An arginine stood on a strand of our target, a GSKIP domain-containing protein, offering a positive charge at a site made of that strand, a neighbouring helix and nearby loops. Our binder was a nanobody, numbered here sequentially along its chain. Every structure and outcome that follows was predicted by computer, and none was tested experimentally.

The target sequence: MAIVPPPIPTFAEDTNQLSQEYGSFLHRVTVDDSDANRLYIKTKENVTLTVEFSSKGWKVCKVEPDDAPLQVKALENEIYEMPEGFLMAASDEFKRLWHESLVMKLSNLTRFGSDDGEEENKALHTCI

The starting nanobody: QVQLVESVGGLVQPGDSLRLSCAASGPTFSILIMAWFRQVPGKEREFVSHIPSDGSTKYADSVEGRFTISRDSAKRTVYLQMNTLAPEDTAAYYCAASNTYDQDITEPEDFKSWGQGTLVTVSS

The two are predicted to dock like this:
Amino acid sequence: MAIVPPPIPTFAEDTNQLSQEYGSFLHRVTVDDSDANRLYIKTKENVTLTVEFSSKGWKVCKVEPDDAPLQVKALENEIYEMPEGFLMAASDEFKRLWHESLVMKLSNLTRFGSDDGEEENKALHTCI
Amino acid sequence: QVQLVESVGGLVQPGDSLRLSCAASGPTFSILIMAWFRQVPGKEREFVSHIPSDGSTKYADSVEGRFTISRDSAKRTVYLQMNTLAPEDTAAYYCAASNTYDQDITEPEDFKSWGQGTLVTVSS
């Protein structure tokens, strides 16, 4: 009997989810040509974050340009469990749009009386 | 590399409809946007429509209201429904894919992967 190896989890599946959820909050997202675990994210402020995904989370490898605000440059080499963490820290516009989307989701829950807020509650607990 | 294969086009009459499909294979997890372009002999390749991974759509002015782009993520396939076809829609139609999410990309150089093209002829 031939042994079929299990599918290897790839960064590209998480990359598709990131662009699907947050693409409109960003200027551009590019998957590296050679490394599916490496992303280039351009914020609406035109700061470019080079990030890598691994079992340890999302690492911010590089912030460009070199004269980006010091608080954004300080993200270099930090590791985040969720991409929202570094995106909110890097981009005021992302933070604004993220907050607006959360308020809309919470408003819809109370309006429709839904008891399914578990995923959104997890997001609230991971926000700073 | 990503490979893209378009469906067979056709010869149709003005006012007819035609649906094109394009199936992607290979490392399709890197595809963040799929698009359709077309080219009339002697002219440059022109943007028709694209659909990024979030499902938002963009159309060239010349086709908006008549053409509809859609995708089936499970099958890694994009479709172009072309309604109310006119002779000016006669062209080679190309499927394209990019590893870049950007709702505003409409230039051929923004796309790294291309199908071989399929001919659509609308004649009276």

That arginine, Arg28, formed a salt bridge with the binder's Asp102 in CDR3. Nearby, the binder's Asn99 and Tyr101 paired backbone to backbone with target Val31 and Val29, while CDR1 and CDR2 met the helix. Each candidate was made from the best design so far, the parent sequence.

## Candidate 1

Glycine in place of both Ser30 and Tyr101, with methionine in place of Gln103, made predicted binding much weaker. No reliable complex emerged. Ser30 and Gln103 had made little contact, but Tyr101 had rested against target Ser19 and Gly23, so losing its ring was a plausible cause.

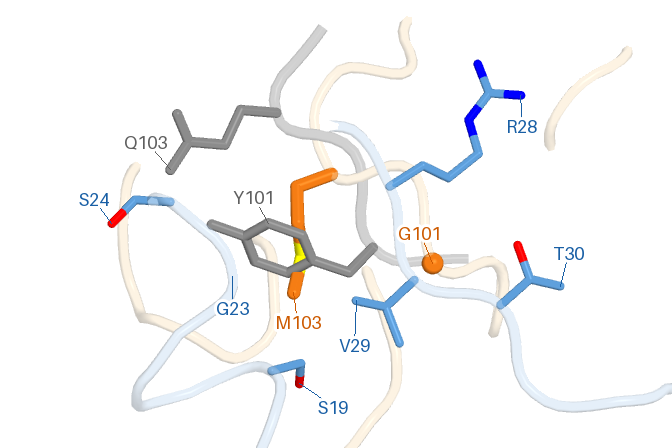
Glycine in place of Tyr101 and methionine in place of Gln103, overlaid on the parent pose near Ser19, Gly23 and Ser24, with old side chains gray, new ones orange and target residues blue. Throughout, dashed lines are the polar contacts of just the one model drawn; the text counts only contacts that most of the models share.

## Candidate 2

With valine in place of Ile31, lysine in place of Leu32 and serine in place of Asp102, we got a far poorer predicted binder. Its placement was uncertain. The swaps put a charge where leucine had met target Val29 and Val31, and removed the partner of target Arg28; either could have hurt.

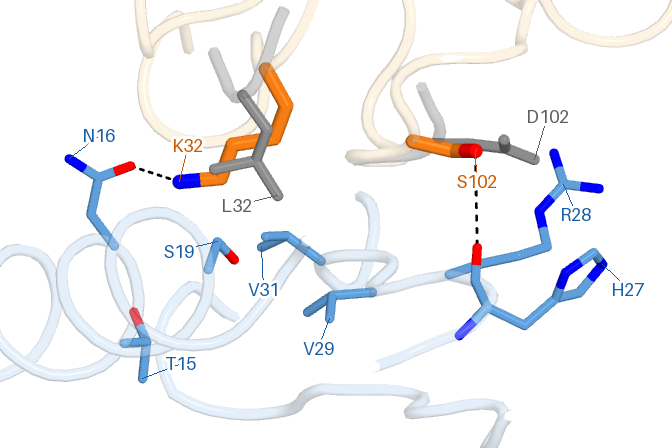
Lysine in place of Leu32 and serine in place of Asp102, with target Asn16, Arg28, Val29 and Val31.

## Candidate 3

Next came tryptophan in place of Phe29, asparagine in place of Ser53 and serine in place of Asn99, and predicted binding was stronger. In CDR1, the larger ring reached beyond target Ala12 to Ile8 and Pro9. In CDR2, Asn53 kept the hydrogen bond to target Ser19, added bonds to Asn16 and lay against Gln20. Ser99 retained only the backbone pairing. No swap could take sole credit, and all three entered the parent sequence.

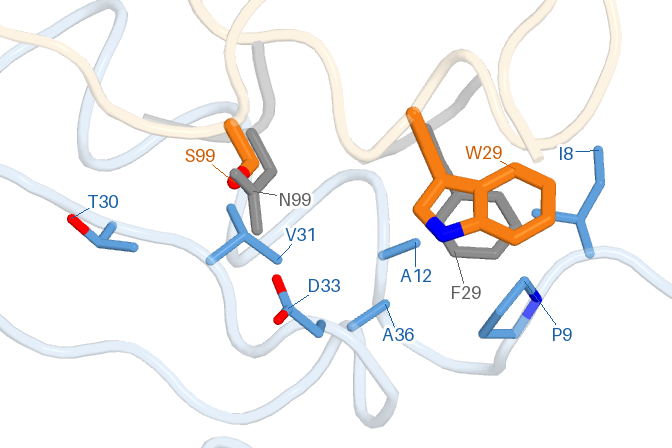
Tryptophan in place of Phe29 and serine in place of Asn99, with target Ile8, Pro9, Ala12, Val31 and Asp33.

## Candidate 4

Arginine in place of Pro52, in CDR2, gave a better predicted binder and was carried forward. Neither residue touched the target steadily. Elsewhere, binder Gln103 gained a hydrogen bond to the backbone of target Ser24, and binder Leu32 lost touch with target Val29. These contacts did not clearly explain the gain.

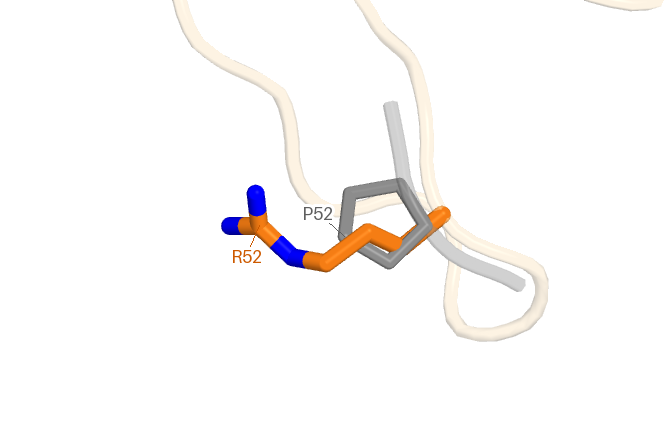
Arginine in place of Pro52, with no target residue near enough to draw.

## Candidate 5

Tyrosine in place of Asn53 left predicted binding far weaker. The nanobody could no longer be placed reliably. Probably the bulky ring could not reproduce the small amide's hydrogen bonds with target Asn16 and Ser19.

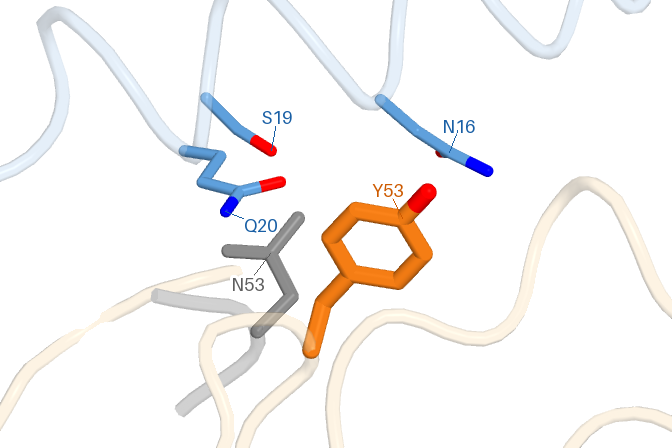
Tyrosine in place of Asn53, beside target Asn16, Ser19 and Gln20.

## Candidate 6

With asparagine in place of Asp54, the nanobody was expected to be a much weaker binder. Both residues lay against target Gln20, although binder Trp29 lost its contact with target Pro9. Since the two side chains are similar in shape, the negative charge may have mattered, but the local contacts did not show how.

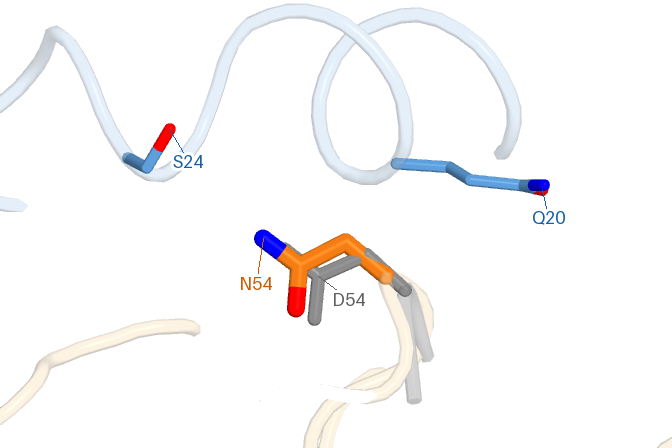
Asparagine in place of Asp54, near target Gln20 and Ser24.

## Candidate 7

Phenylalanine in place of Trp29 produced a poorer predicted binder. The smaller ring kept target Ala12 and Ala36 but lost Pro9 and Val31, and binder Gln103 lost its bond to target Ser24. Tryptophan seemed to cover this nonpolar patch more fully.

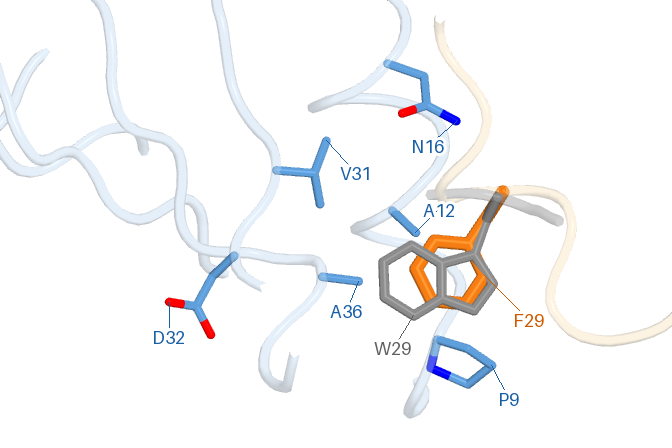
Phenylalanine in place of Trp29, among target Pro9, Ala12, Val31 and Ala36.

## Candidate 8

Tyrosine in place of Trp29, together with glutamate in place of Asp102, left predicted binding about the same. Tyrosine lost target Pro9 but, unlike phenylalanine, held Val31, while glutamate preserved the salt bridge to target Arg28. Binder Gln103 again lost its bond, suggesting that it mattered little. The parent sequence stayed as it was.

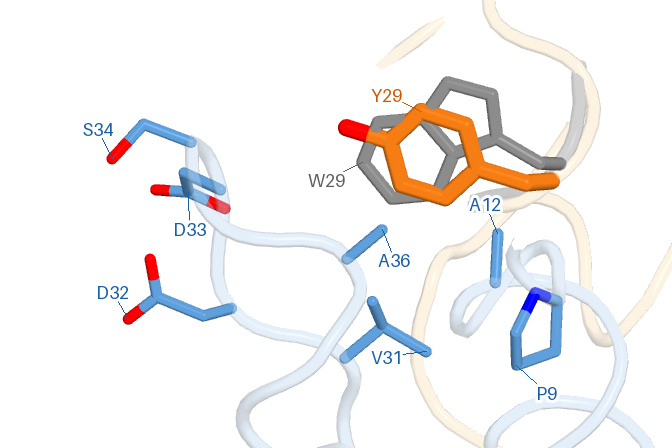
Tyrosine in place of Trp29, among target Pro9, Ala12, Val31 and Ala36.

## Candidate 9

With isoleucine in place of Tyr101, predicted binding was much weaker. The backbone pairing with target Val29 survived, but contact with Ser19 and Gly23 disappeared. CDR1 gained contacts around target Asp32 and Asp33 while losing Pro9 and Val31, and binder Asn53 lost its bond to Ser19. A flat ring can lie close over a helix glycine, which branched isoleucine probably could not.

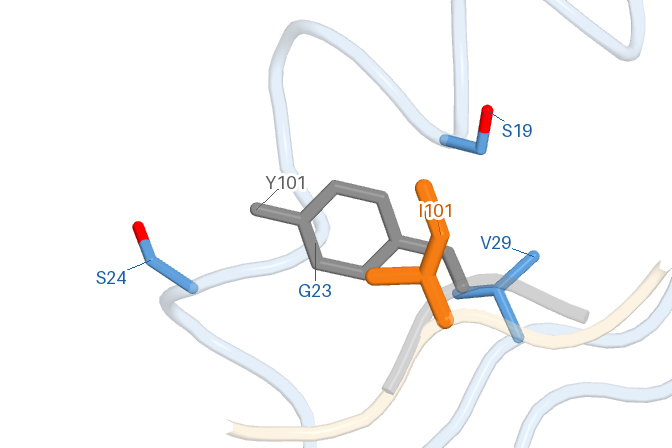
Isoleucine in place of Tyr101, with target Ser19, Gly23 and Val29.

## Candidate 10

Aspartate in place of Asn53, glycine in place of Ser99 and arginine in place of Lys112 made a far poorer predicted binder. No dependable arrangement emerged. Aspartate lacks the amide's hydrogen-bond donor, glycine may have loosened CDR3, and arginine may have disturbed lysine's salt bridge to target Asp33. These effects could not be separated.

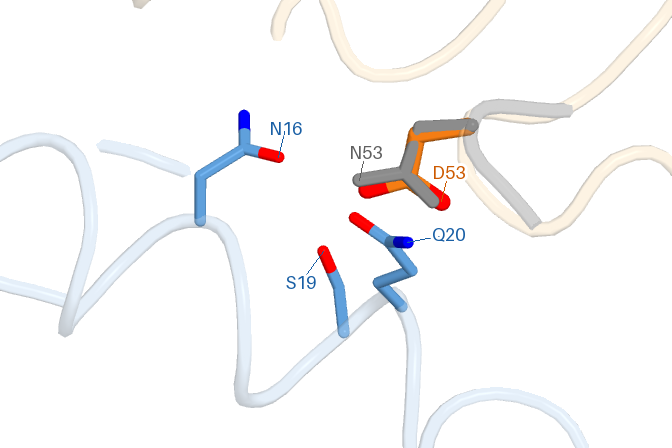
Aspartate in place of Asn53, overlaid on the parent pose beside target Asn16, Ser19 and Gln20.

## Candidate 11

The candidate with leucine in place of Ile33 and arginine in place of Ser99 was expected to be a stronger binder. Arg99 kept the pairing with target Val31, added a hydrogen bond to that backbone, and lay against target Asp33 in a salt bridge. Binder Leu32 also regained target Val29. Arginine looked the likelier cause, though Leu33, without steady contact itself, could have helped indirectly. Both swaps joined the parent sequence.

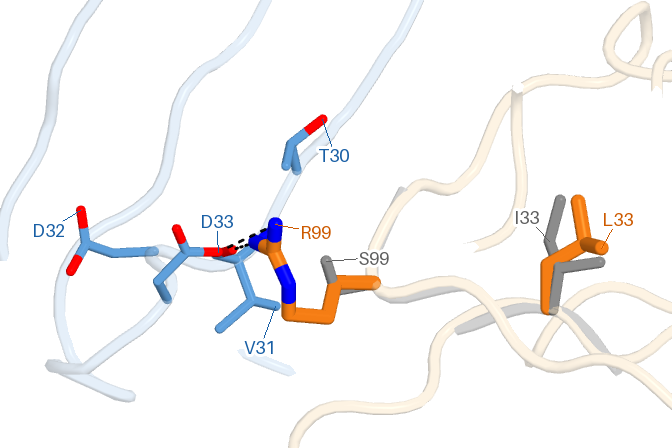
Arginine in place of Ser99 and leucine in place of Ile33, with target Val31 and Asp33.

## Candidate 12

With glycine in place of Asp54 and asparagine in place of Arg99, predicted binding became far weaker. Glycine only grazed target Gln20, and asparagine offered target Asp33 a hydrogen bond instead of a salt bridge. A new contact between binder Trp29 and target Asp35 evidently did not compensate.

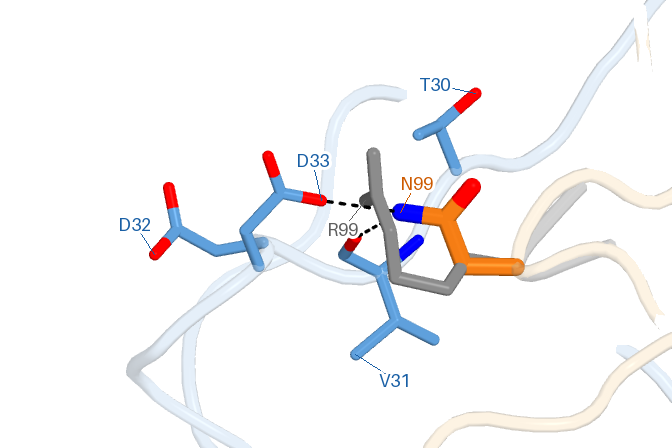
Asparagine in place of Arg99, beside target Val31 and Asp33.

## Candidate 13

Tyrosine in place of Trp29, isoleucine in place of Leu32 and histidine in place of Asp54 yielded a much poorer predicted binder. Its position on the target was unresolved. Tyrosine had been tolerated earlier, so suspicion fell on the altered branching against target Val29 and Val31, or the lost acid beside Gln20.

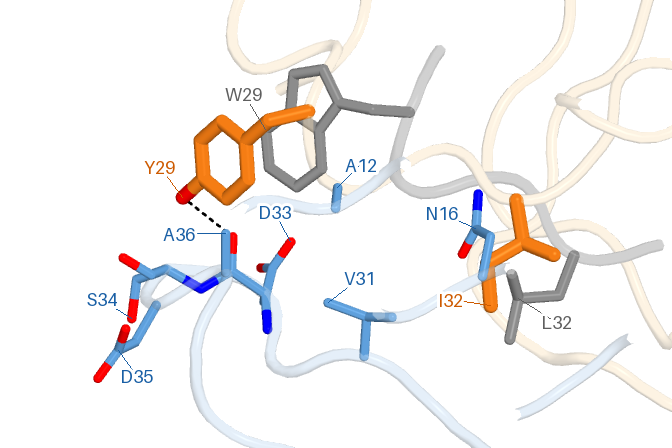
Tyrosine in place of Trp29 and isoleucine in place of Leu32, with target Ala12, Asn16, Val31 and Ala36.

## Candidate 14

Then came asparagine in place of Ile31, leucine in place of Arg99 and arginine in place of Lys112. Predicted binding was much weaker, with no trustworthy complex to inspect. Ile31 had only brushed target Asn16, whereas Arg99 and Lys112 had both paired with target Asp33, so disruption there seemed the likelier explanation.

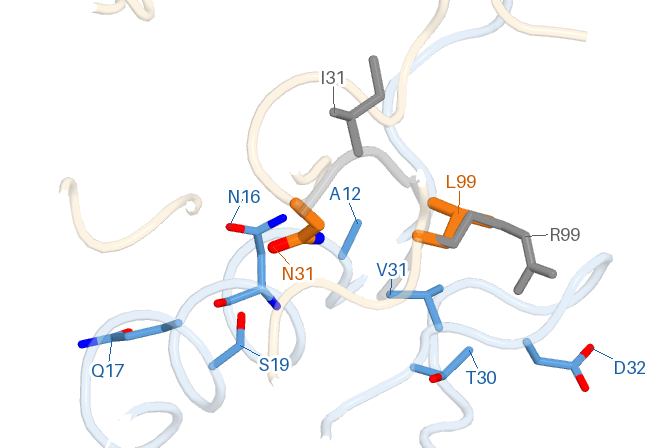
Leucine in place of Arg99 and asparagine in place of Ile31, overlaid on the parent pose near target Asn16, Val31 and Asp32.

## Candidate 15

Phenylalanine in place of Trp29, serine in place of Asn53 and asparagine in place of Arg99 made predicted binding weaker. These starting residues gave up ring contact with target Pro9 and Val31, CDR2's hydrogen bonds to Asn16, and arginine's salt bridge to Asp33. The decline was smaller than for candidate 12, which also carried Asn99, hinting that losing Asp54 had mattered there.

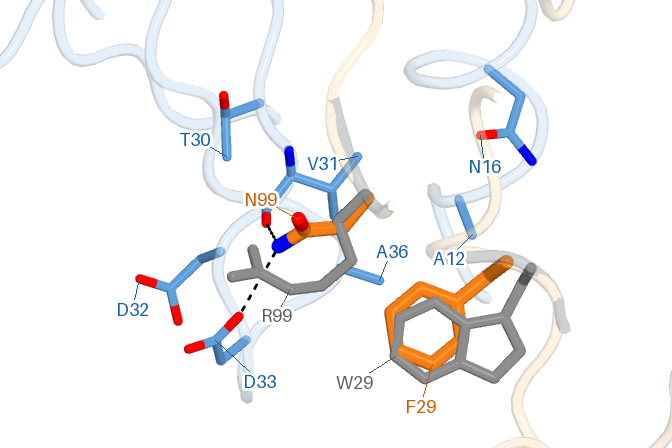
Phenylalanine in place of Trp29 and asparagine in place of Arg99, with target Ala12, Val31, Asp33 and Ala36.

## Candidate 16

Serine in place of Leu32 and phenylalanine in place of Tyr101 gave a far poorer predicted binder. It found no convincing placement. Small, polar serine probably covered target Val29 and Val31 poorly, although losing tyrosine's hydroxyl might also have contributed.

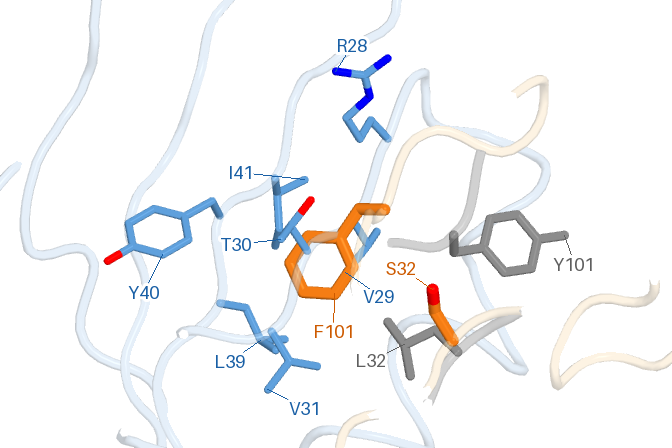
Phenylalanine in place of Tyr101 and serine in place of Leu32, overlaid on the parent pose near target Arg28, Val29 and Val31.

## What the predictions favored

The best design was candidate 11, expected to be a much stronger binder than the start, with a confidently modelled interface. It carried Trp29, Leu33, Arg52, Asn53 and Arg99.

Its sequence: QVQLVESVGGLVQPGDSLRLSCAASGPTWSILLMAWFRQVPGKEREFVSHIRNDGSTKYADSVEGRFTISRDSAKRTVYLQMNTLAPEDTAAYYCAASRTYDQDITEPEDFKSWGQGTLVTVSS

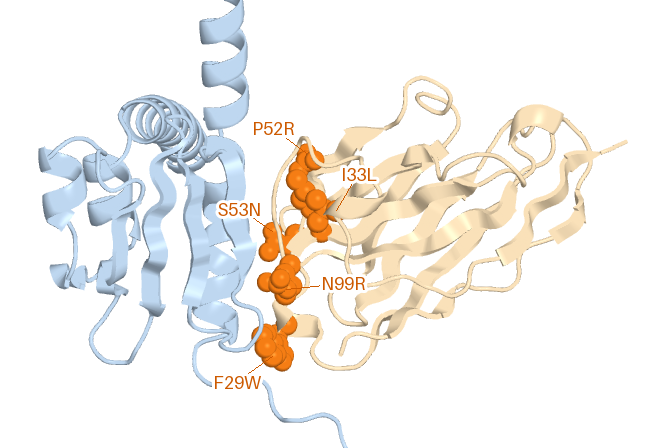
The whole final complex, with the target pale blue, the binder pale orange and side chains that differ from the start as orange spheres.

In CDR1, the predictions favored a large aromatic at position 29 over target Pro9, Ala12, Val31 and Ala36, and retained leucine at 32 against the strand's valines. In CDR2, they favored asparagine at 53 for target Asn16 and Ser19, aspartate at 54 beside Gln20, and, for unclear reasons, arginine at 52. In CDR3, they favored backbone pairing with the strand, supported by tyrosine at 101 against the helix, an acid at 102 facing target Arg28, and Arg99 and Lys112 facing target Asp33.

The single swaps argued against phenylalanine at 29, a bulky ring at 53, a neutral amide at 54 and isoleucine at 101. Less directly, the combined swaps argued against a polar residue at 32 and against giving up the positive charge at 99.